# Nanobody variants against a bacterial putative pterin-4-alpha-carbinolamine dehydratase

The target is a putative pterin-4-alpha-carbinolamine dehydratase from bacteria.

Target sequence: MSTTAEQLSQKKCAPCEGGVPPLSAQEARDLVAQVEGWVISDDGKRIRREWTAKHFKAAMEFLNRVAELAEEDGHHPDLHLSGYRHVTIELTTHAIGGLSENDFILAAKINRLPIAIRG

Starting nanobody, numbered sequentially along the chain: QVQLQESGGGLVQPGGSLRLSCAASGFTVSDYRMSWVRQAPGEGREWVSSILRITGKPYYDDSVKGRFTIARDNVKNTLYLLMDSLKSDDTAVYYCTTVVPGRDPDSEKLVWGQGTQVTVSS

Here is the predicted structure of the unmutated complex.
């Protein structure tokens, strides 16, 4: 959460009750249909996509491209690399405790990034 | 600086109509998901309607679907809520709201207007 000296913005967004909720389930379903490969988590608060890269270097190159994109857009995903080439990316908007359009915007941009999958 | 100002509320009889306006400054309404939320006395806030940035598609709570219409005017930088067939249960203060980027890269800021009172009474 950002901070600080400012206004009521960071305190909220409890789902549904005290303010603007995260995207509704219907809003999220409509948006996830537009970003191939991404799925909504069971609790509705995150979206996730998995890739299996060709090898470790390909996974790292892809993740670095994602990092550059995230810095440019000012929205940062959770990045996971396991099994040396299995990449999982998760998106959520912490300030509102759930999904925002920014999560889907970044997902769409990530989908356009190159990744070497196999030889 | 980001600000929202609602207007257009008032007293109306059941079955009547009102148009609420939300003038935005410091940002462009089409760049963000815009929402209407209402709060009746002694109750929590209730989401009424939203319009998505990406698709421009409107969404409504089931209690107002078919009676309310959310719209935006990008020239006037204004969000509207057209309310028809008003019922006493619609009596509340209506707020427009959105979430915009905060000061830190990972933060977002919830922005509210001051609200406009809608009273439906015979």
């Amino acid at each position: 959460m950002s901070t600080t000296a400012e206004q009521l913005s960071q305190k909220k967004c409890a789902p549904c009750e005290g303010g603007v909720p995260p995207l509704s389930a219907q809003e999220a379903r409509d948006l996830v249909a537009q970003v191939e490969g991404w799925v909504i988590s069971d609790d509705g608060k995150r979206i996730r996509r998995e890739w299996t890269a060709k090898h470790f270097k390909a996974a790292m190159e892809f993740l670095n491209r994602v990092a550059e994109l995230a810095e440019e857009d000012g929205h940062h995903p959770d990045l996971h690399l396991s099994g040396y080439r299995h990449v999982t990316i998760e998106l959520t908007t912490h300030a509102i405790g759930g999904l925002s359009e920014n999560d889907f915007i970044l997902a769409a941009k990530i989908n356009r990034l190159p990744i070497a999958i196999r030889g | 600086q980001v600000q929202l100002q609602e207007s257009g509320g008032g007293l109306v009889q059941p079955g009547g109509s009102l148009r609420l306006s939300c003038a935005a400054s410091g940002f462009t309404v089409s760049d963000y998901r815009m929402s209407w939320v209402r709060q009746a006395p002694g109750e929590g806030r209730e989401w009424v309607s939203s319009i998505l940035r990406i698709t421009g598609k409107p969404y409504y709570d089931d209690s107002v679907k078919g009676r309310f219409t959310i719209a935006r005017d990008n020239v006037k930088n204004t969000l509207y809520l057209l309310m028809d067939s008003l019922k006493s249960d619609d009596t509340a203060v209506y707020y427009c709201t959105t979430v915009v980027p905060g000061r830190d890269p990972d933060s977002e800021k919830l922005v509210w207007g001051q609200g406009t009172q809608v009273t439906v009474s015979s």

All structures and effects on binding described here are inferred by computation, and none has been observed experimentally.

## Position 33 and the binding loops

Mutating binder arginine 33 to tyrosine and glutamate 108 to alanine is likely a setback for predicted binding. The pair removes a positive charge from CDR1 and a negative one from CDR3. Neither this mutant nor its parent, the starting nanobody, can be placed reliably on the target, so contacts cannot explain the difference.

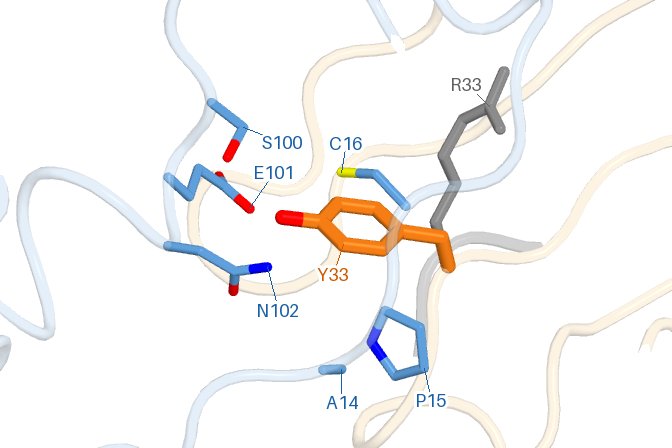
Binder arginine 33 to tyrosine is shown near target Ala14, Pro15 and Glu101, with the parent overlaid on the mutant's pose, the old side chain gray, the new one orange and target residues blue. The close-ups each come from a single predicted structure, whose polar contacts are dashed; only those that persist from model to model count as bonds in the text.

The binder is next changed by mutating tyrosine 32 to histidine and arginine 33 to valine, and the predicted result is impaired binding. Two adjacent CDR1 side chains become smaller, but their position on the target is uncertain.

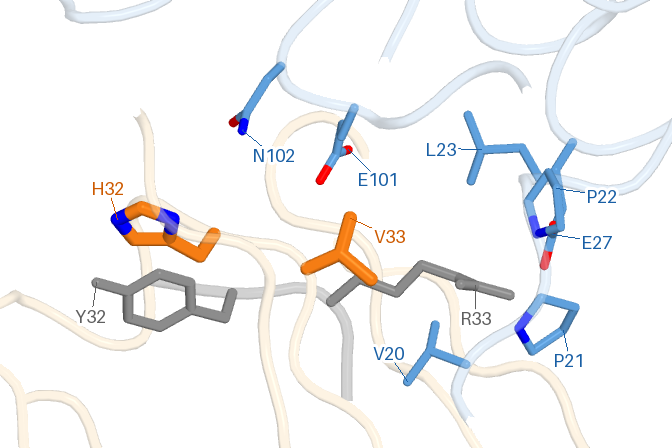
Binder tyrosine 32 to histidine and arginine 33 to valine appear with target Val20 through Leu23, Glu27 and Glu101.

The mutant carrying arginine 53 to valine and threonine 97 to phenylalanine is modelled as a weaker binder than the parent. CDR2 and CDR3 both become more hydrophobic, with no dependable binding mode to interpret.

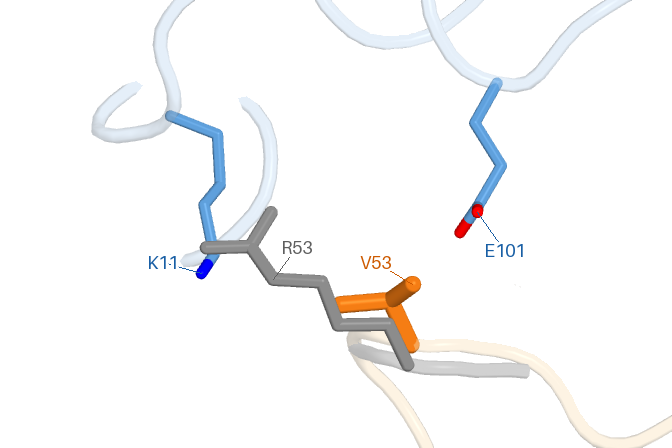
Binder arginine 53 to valine is drawn in the mutant's pose with target Lys11 and Glu101.

Serine 50 to tyrosine, together with proline 105 to histidine, is predicted to be a step backward. The first adds bulk to CDR2 and the second frees the CDR3 backbone from proline's constraint, but the complex remains poorly defined.

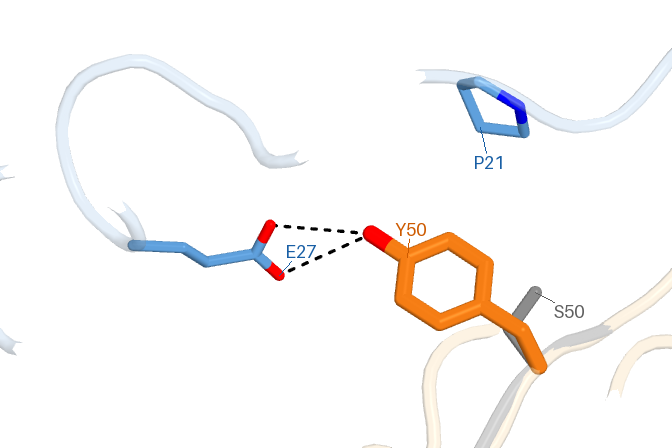
Binder serine 50 to tyrosine is shown in the mutant's pose beside target Pro21 and Glu27.

When tyrosine 32 to histidine is paired with arginine 33 to methionine, the expected consequence is a loss of affinity. Methionine keeps much of arginine's reach without its charge, although no trustworthy contacts show whether that matters here.

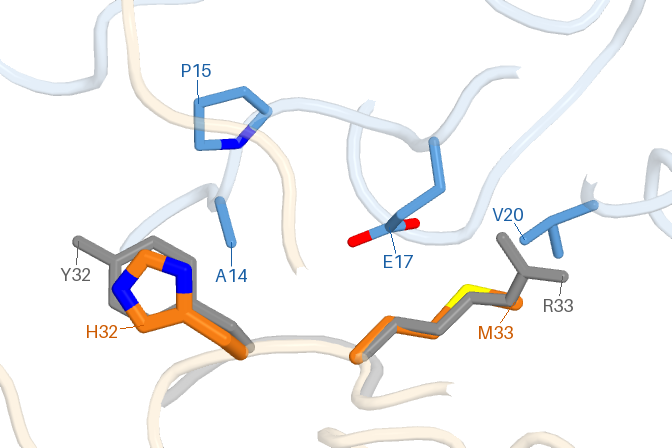
Binder tyrosine 32 to histidine and arginine 33 to methionine appear in the mutant's pose with target Ala14, Pro15, Glu17 and Val20.

Set against the parent, the mutant with arginine 33 to tyrosine and leucine 110 to alanine is computed to bind more weakly. It places an aromatic ring in CDR1 and trims a CDR3 side chain. Its orientation is unresolved, and the two effects cannot be separated.

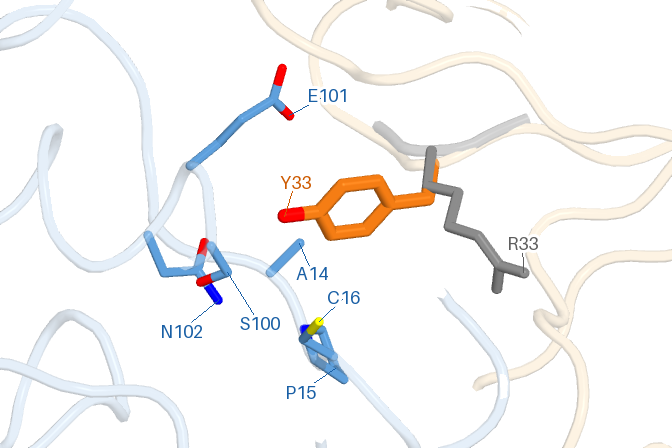
Binder arginine 33 to tyrosine is drawn in the mutant's pose with target Ala14 through Cys16 and Ser100 through Asn102.

## CDR2 and CDR3

Tyrosine 59 to arginine, with serine 107 to glycine, is likely to lower predicted affinity. CDR2 gains a charge and CDR3 gains flexibility, but the model offers no firm geometry to explain the result. The starting sequence remains the parent.

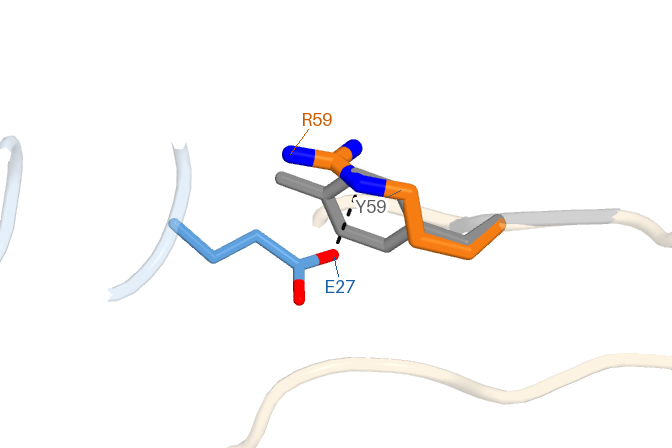
Binder tyrosine 59 to arginine is shown in the mutant's pose with target Glu27.

CDR3 is changed by mutating valine 99 to leucine and proline 105 to glutamine. What follows is an enhancement of predicted binding, and this mutant becomes the parent. The previously uncertain complex is now well defined, with binder Leu99 resting against target Ile96 and binder Gln105 against target Gly74 and His76. Leucine may reach a hydrophobic partner that valine cannot, while glutamine may let the loop settle against a polar surface. Either or both could account for the gain.

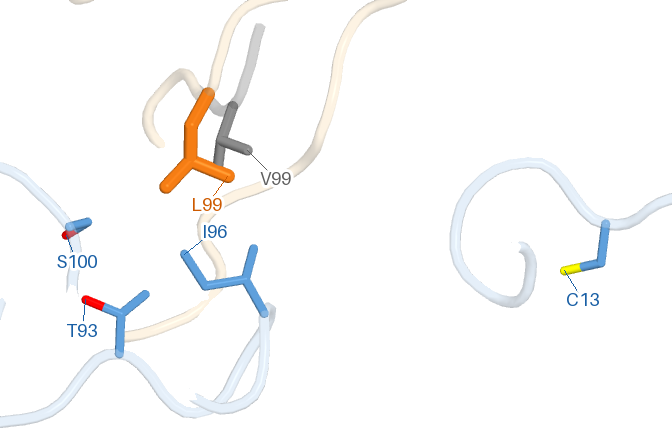
Binder valine 99 to leucine appears among target Cys13, Thr93, Ile96 and Ser100.

The mutant combining leucine 52 to arginine with threonine 97 to tryptophan is predicted to be a far weaker binder than its parent. In the parent, Leu52 lies against target Glu27, Leu31 and Glu101, and binder Thr97 grazes target Val20. The mutant can no longer be positioned with confidence. Nearby acids might seem to invite arginine, but one or both larger side chains may not fit.

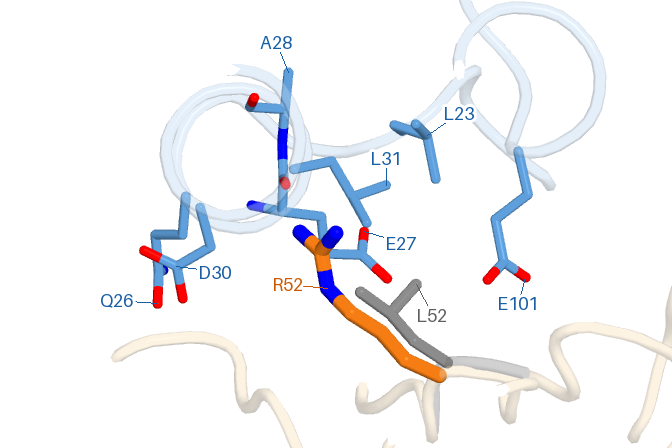
Binder leucine 52 to arginine is overlaid on the parent's pose near target Glu27, Asp30, Leu31 and Glu101.

Glutamate 108 to alanine, with leucine 110 to alanine, is likely a large improvement in predicted binding, and both mutations are carried forward. Binder Glu108 brushes target His75, Thr93, Ala95 and Asn102, whereas Ala108 keeps only a light touch on Ala95. Binder position 110 moves from target Val20 to Gly19.

The nanobody also shifts. Its framework Val37 meets target Pro21, its Asp104 meets target Gly74, and its Gln105 forms a hydrogen bond with that glycine, backbone to backbone. Smaller side chains plausibly allow closer seating, although neither mutation is tested alone, and Ala110 also occurs in the earlier, unfavorable pairing with Tyr33.

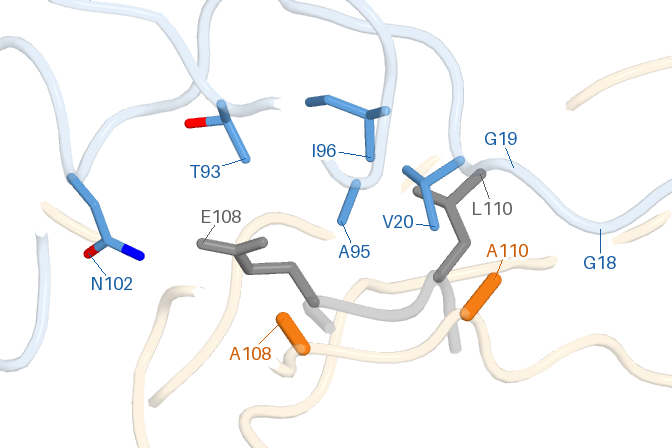
Binder glutamate 108 to alanine and leucine 110 to alanine are shown with target Gly19, Val20, Thr93, Ala95 and Asn102.

The binder is then changed by mutating arginine 53 to alanine and alanine 108 back to glutamate. Computed binding is enhanced, making this mutant the parent. Binder position 53 hydrogen-bonds to target Glu101 through its backbone both before and after, so that bond does not need arginine. Glu108 recovers its light contacts.

Binder Gln105 exchanges its bond to target Gly74 and its contact with His75 for a bond to the Glu71 backbone and contact with His76. Binder Asp106 also settles against target His76, while binder Asp104 leaves Gly74. This rearrangement may underlie the gain, which cannot be assigned to either mutation alone.

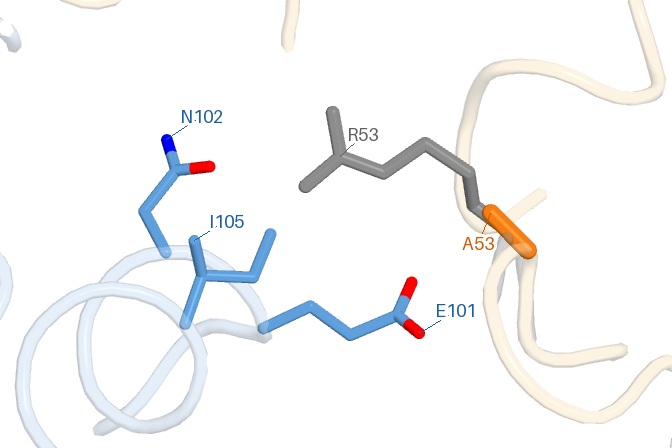
Binder arginine 53 to alanine is drawn beside target Glu101, Asn102 and Ile105.

## The surfaces around target Glu27 and His76

Compared with the parent, the mutant bearing tyrosine 59 to alanine and threonine 97 to histidine is expected to bind far more weakly. Binder Tyr59 lies along target Gln26, Glu27 and Asp30 and hydrogen-bonds to Asp30, whereas alanine scarcely reaches Glu27. Binder His97 retains threonine's contact with target Val20 and adds a bond to the Gly18 backbone.

The binder moves, bringing its Trp47 onto target Val20, but its Arg33 loses bonds to target Pro22 and Glu27, and its Val37 leaves Pro21. The new contacts apparently cannot repay these losses along the helix and the preceding loop.

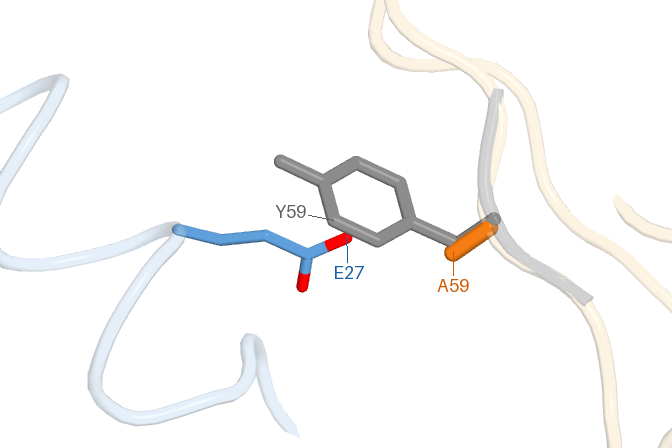
Binder tyrosine 59 to alanine is shown in the mutant's pose with target Glu27.

Arginine 33 to aspartate, with glutamate 108 to aspartate, is predicted to be a severe setback. In the parent, Arg33 hydrogen-bonds to the backbone of target Pro21 and Pro22, leans on Leu23 and forms a salt bridge with Glu27. Aspartate cannot donate those bonds and would be expected to repel Glu27. The mutant adopts a different orientation, in which its Asp33 pairs with target Arg112 and its Asp108 keeps none of glutamate's light contacts. Charge reversal is a plausible cause, though it is not isolated.

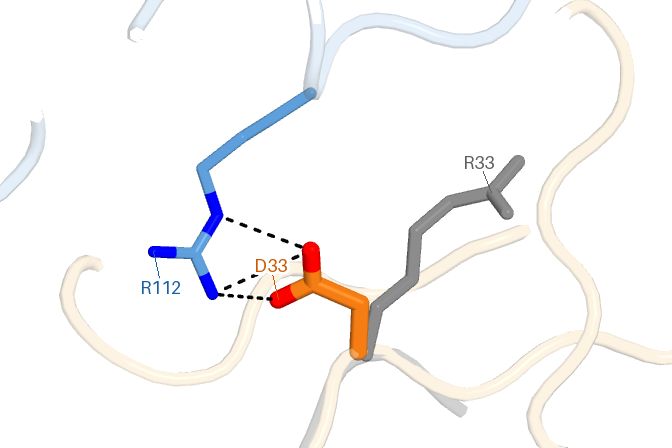
Binder arginine 33 to aspartate appears in the mutant's pose with target Arg112.

The parent is altered by mutating leucine 52 to proline and glutamine 105 to arginine, and modelled binding is greatly impaired. Binder Pro52 loses leucine's contact with target Leu31 and only skims Glu27 and Glu101. Binder Arg105 keeps the bond to the target Glu71 backbone, but lacks glutamine's bond to that side chain and its fit against Gly74 and His76. Binder Asp106 also loses its bond to the His76 backbone. Both patches appear to loosen, and arginine gains no salt bridge despite the nearby acid.

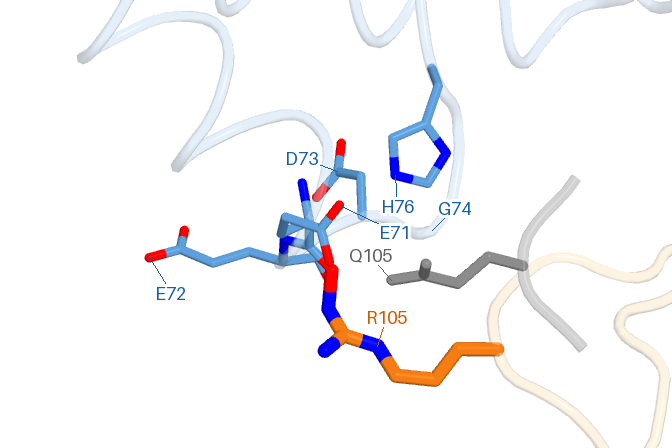
Binder glutamine 105 to arginine is shown with target Glu71 through Gly74 and His76.

The mutant with arginine 33 to glutamate and serine 50 to arginine is computed to be a much weaker binder than the parent. Binder Ser50 makes only glancing contact with target Glu27, whereas Arg50 takes over much of Arg33's role, bonding to the Pro21 backbone, touching Leu23 and pairing with Glu27. Binder Glu33, however, bonds to the backbone of target Glu101 while lying close to its negative charge.

The pose shifts, and binder Pro101 gains contact with target Asp73 and Gly74, as does binder Glu108 with His75. Binder Val37, Trp47 and Leu52 lose their packing against target Pro21, Ser24 and Glu27, respectively. Relocating the arginine seems insufficient to offset the repulsion and lost packing.

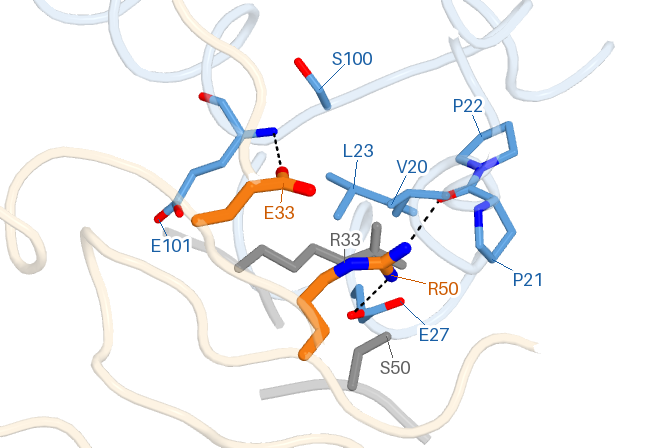
Binder arginine 33 to glutamate and serine 50 to arginine are drawn with target Pro21, Leu23, Glu27 and Glu101.

Arginine 33 to phenylalanine, with threonine 98 to valine, is likely a major setback for predicted affinity. Phenylalanine can supply neither arginine's hydrogen bonds nor its salt bridge, and the mutant has no reliable placement. Binder Thr98 only grazes target Val20 in the parent, which points toward position 33, although valine could also disturb the base of CDR3.

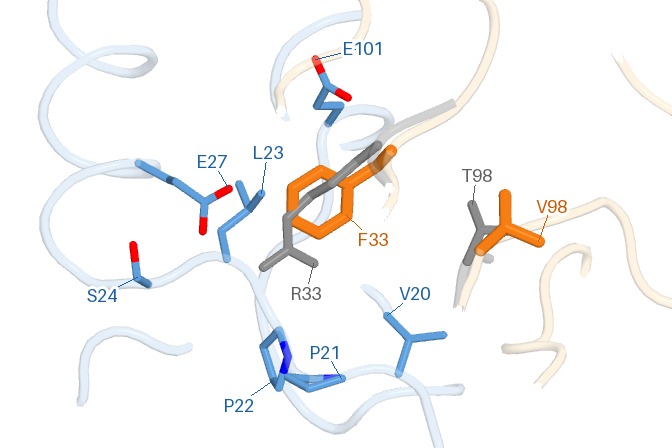
Binder arginine 33 to phenylalanine and threonine 98 to valine are overlaid on the parent's pose near target Val20 through Ser24, Glu27 and Glu101.

## The interface as a whole

The best design carries arginine 53 to alanine, valine 99 to leucine, proline 105 to glutamine and leucine 110 to alanine. It is predicted to bind far better than the starting nanobody, through a confidently modelled interface.

Final sequence: QVQLQESGGGLVQPGGSLRLSCAASGFTVSDYRMSWVRQAPGEGREWVSSILAITGKPYYDDSVKGRFTIARDNVKNTLYLLMDSLKSDDTAVYYCTTLVPGRDQDSEKAVWGQGTQVTVSS

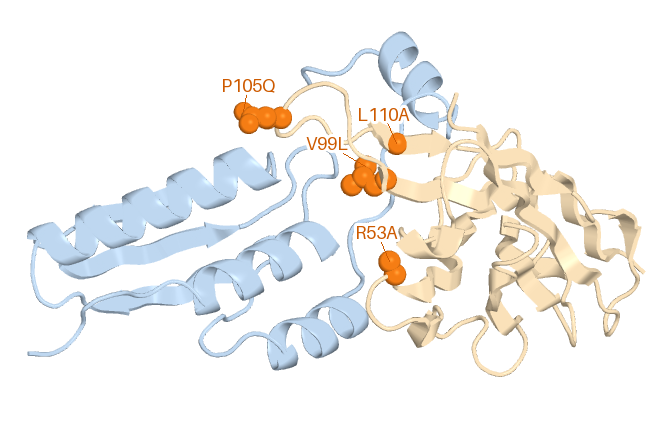
The whole complex is shown with the target pale blue, the binder pale orange and the side chains that differ from the start as orange spheres.

The predictions favor a binder that meets the target's acidic helix with well-placed positive charges and hydrogen-bond donors. Binder Arg33 links target Glu27 to the backbone of Pro21 and Pro22, and every mutant replacing it fares worse, though always alongside a second mutation. Binder Lys57 and Tyr59 engage target Asp30. Nearby, the binder's hydrophobic Leu52 and Ile54 cover target Leu31 and Ile105, while the backbone at binder positions 53 and 54 bonds to target Glu101.

Along the target loop from Gly19 to Pro21, the favored binder surface is largely nonpolar. It comprises framework Val37, Trp47 and Trp112, a compact Thr97, a small Ala110, and Leu99, which also reaches target Ile96. The target stretch from Glu71 to His76 is matched instead by polar side chains, the binder's Gln105 and Asp106.

Within the limits of paired mutations, the predictions disfavor acidic or uncharged residues at binder position 33, bulky rings at 97, proline or arginine at 52, and loss of the tyrosine at 59. They also give no support to adding arginine merely because the target is acidic, since the mutants introducing it at 50, 52, 59 or 105 all rank below their parents.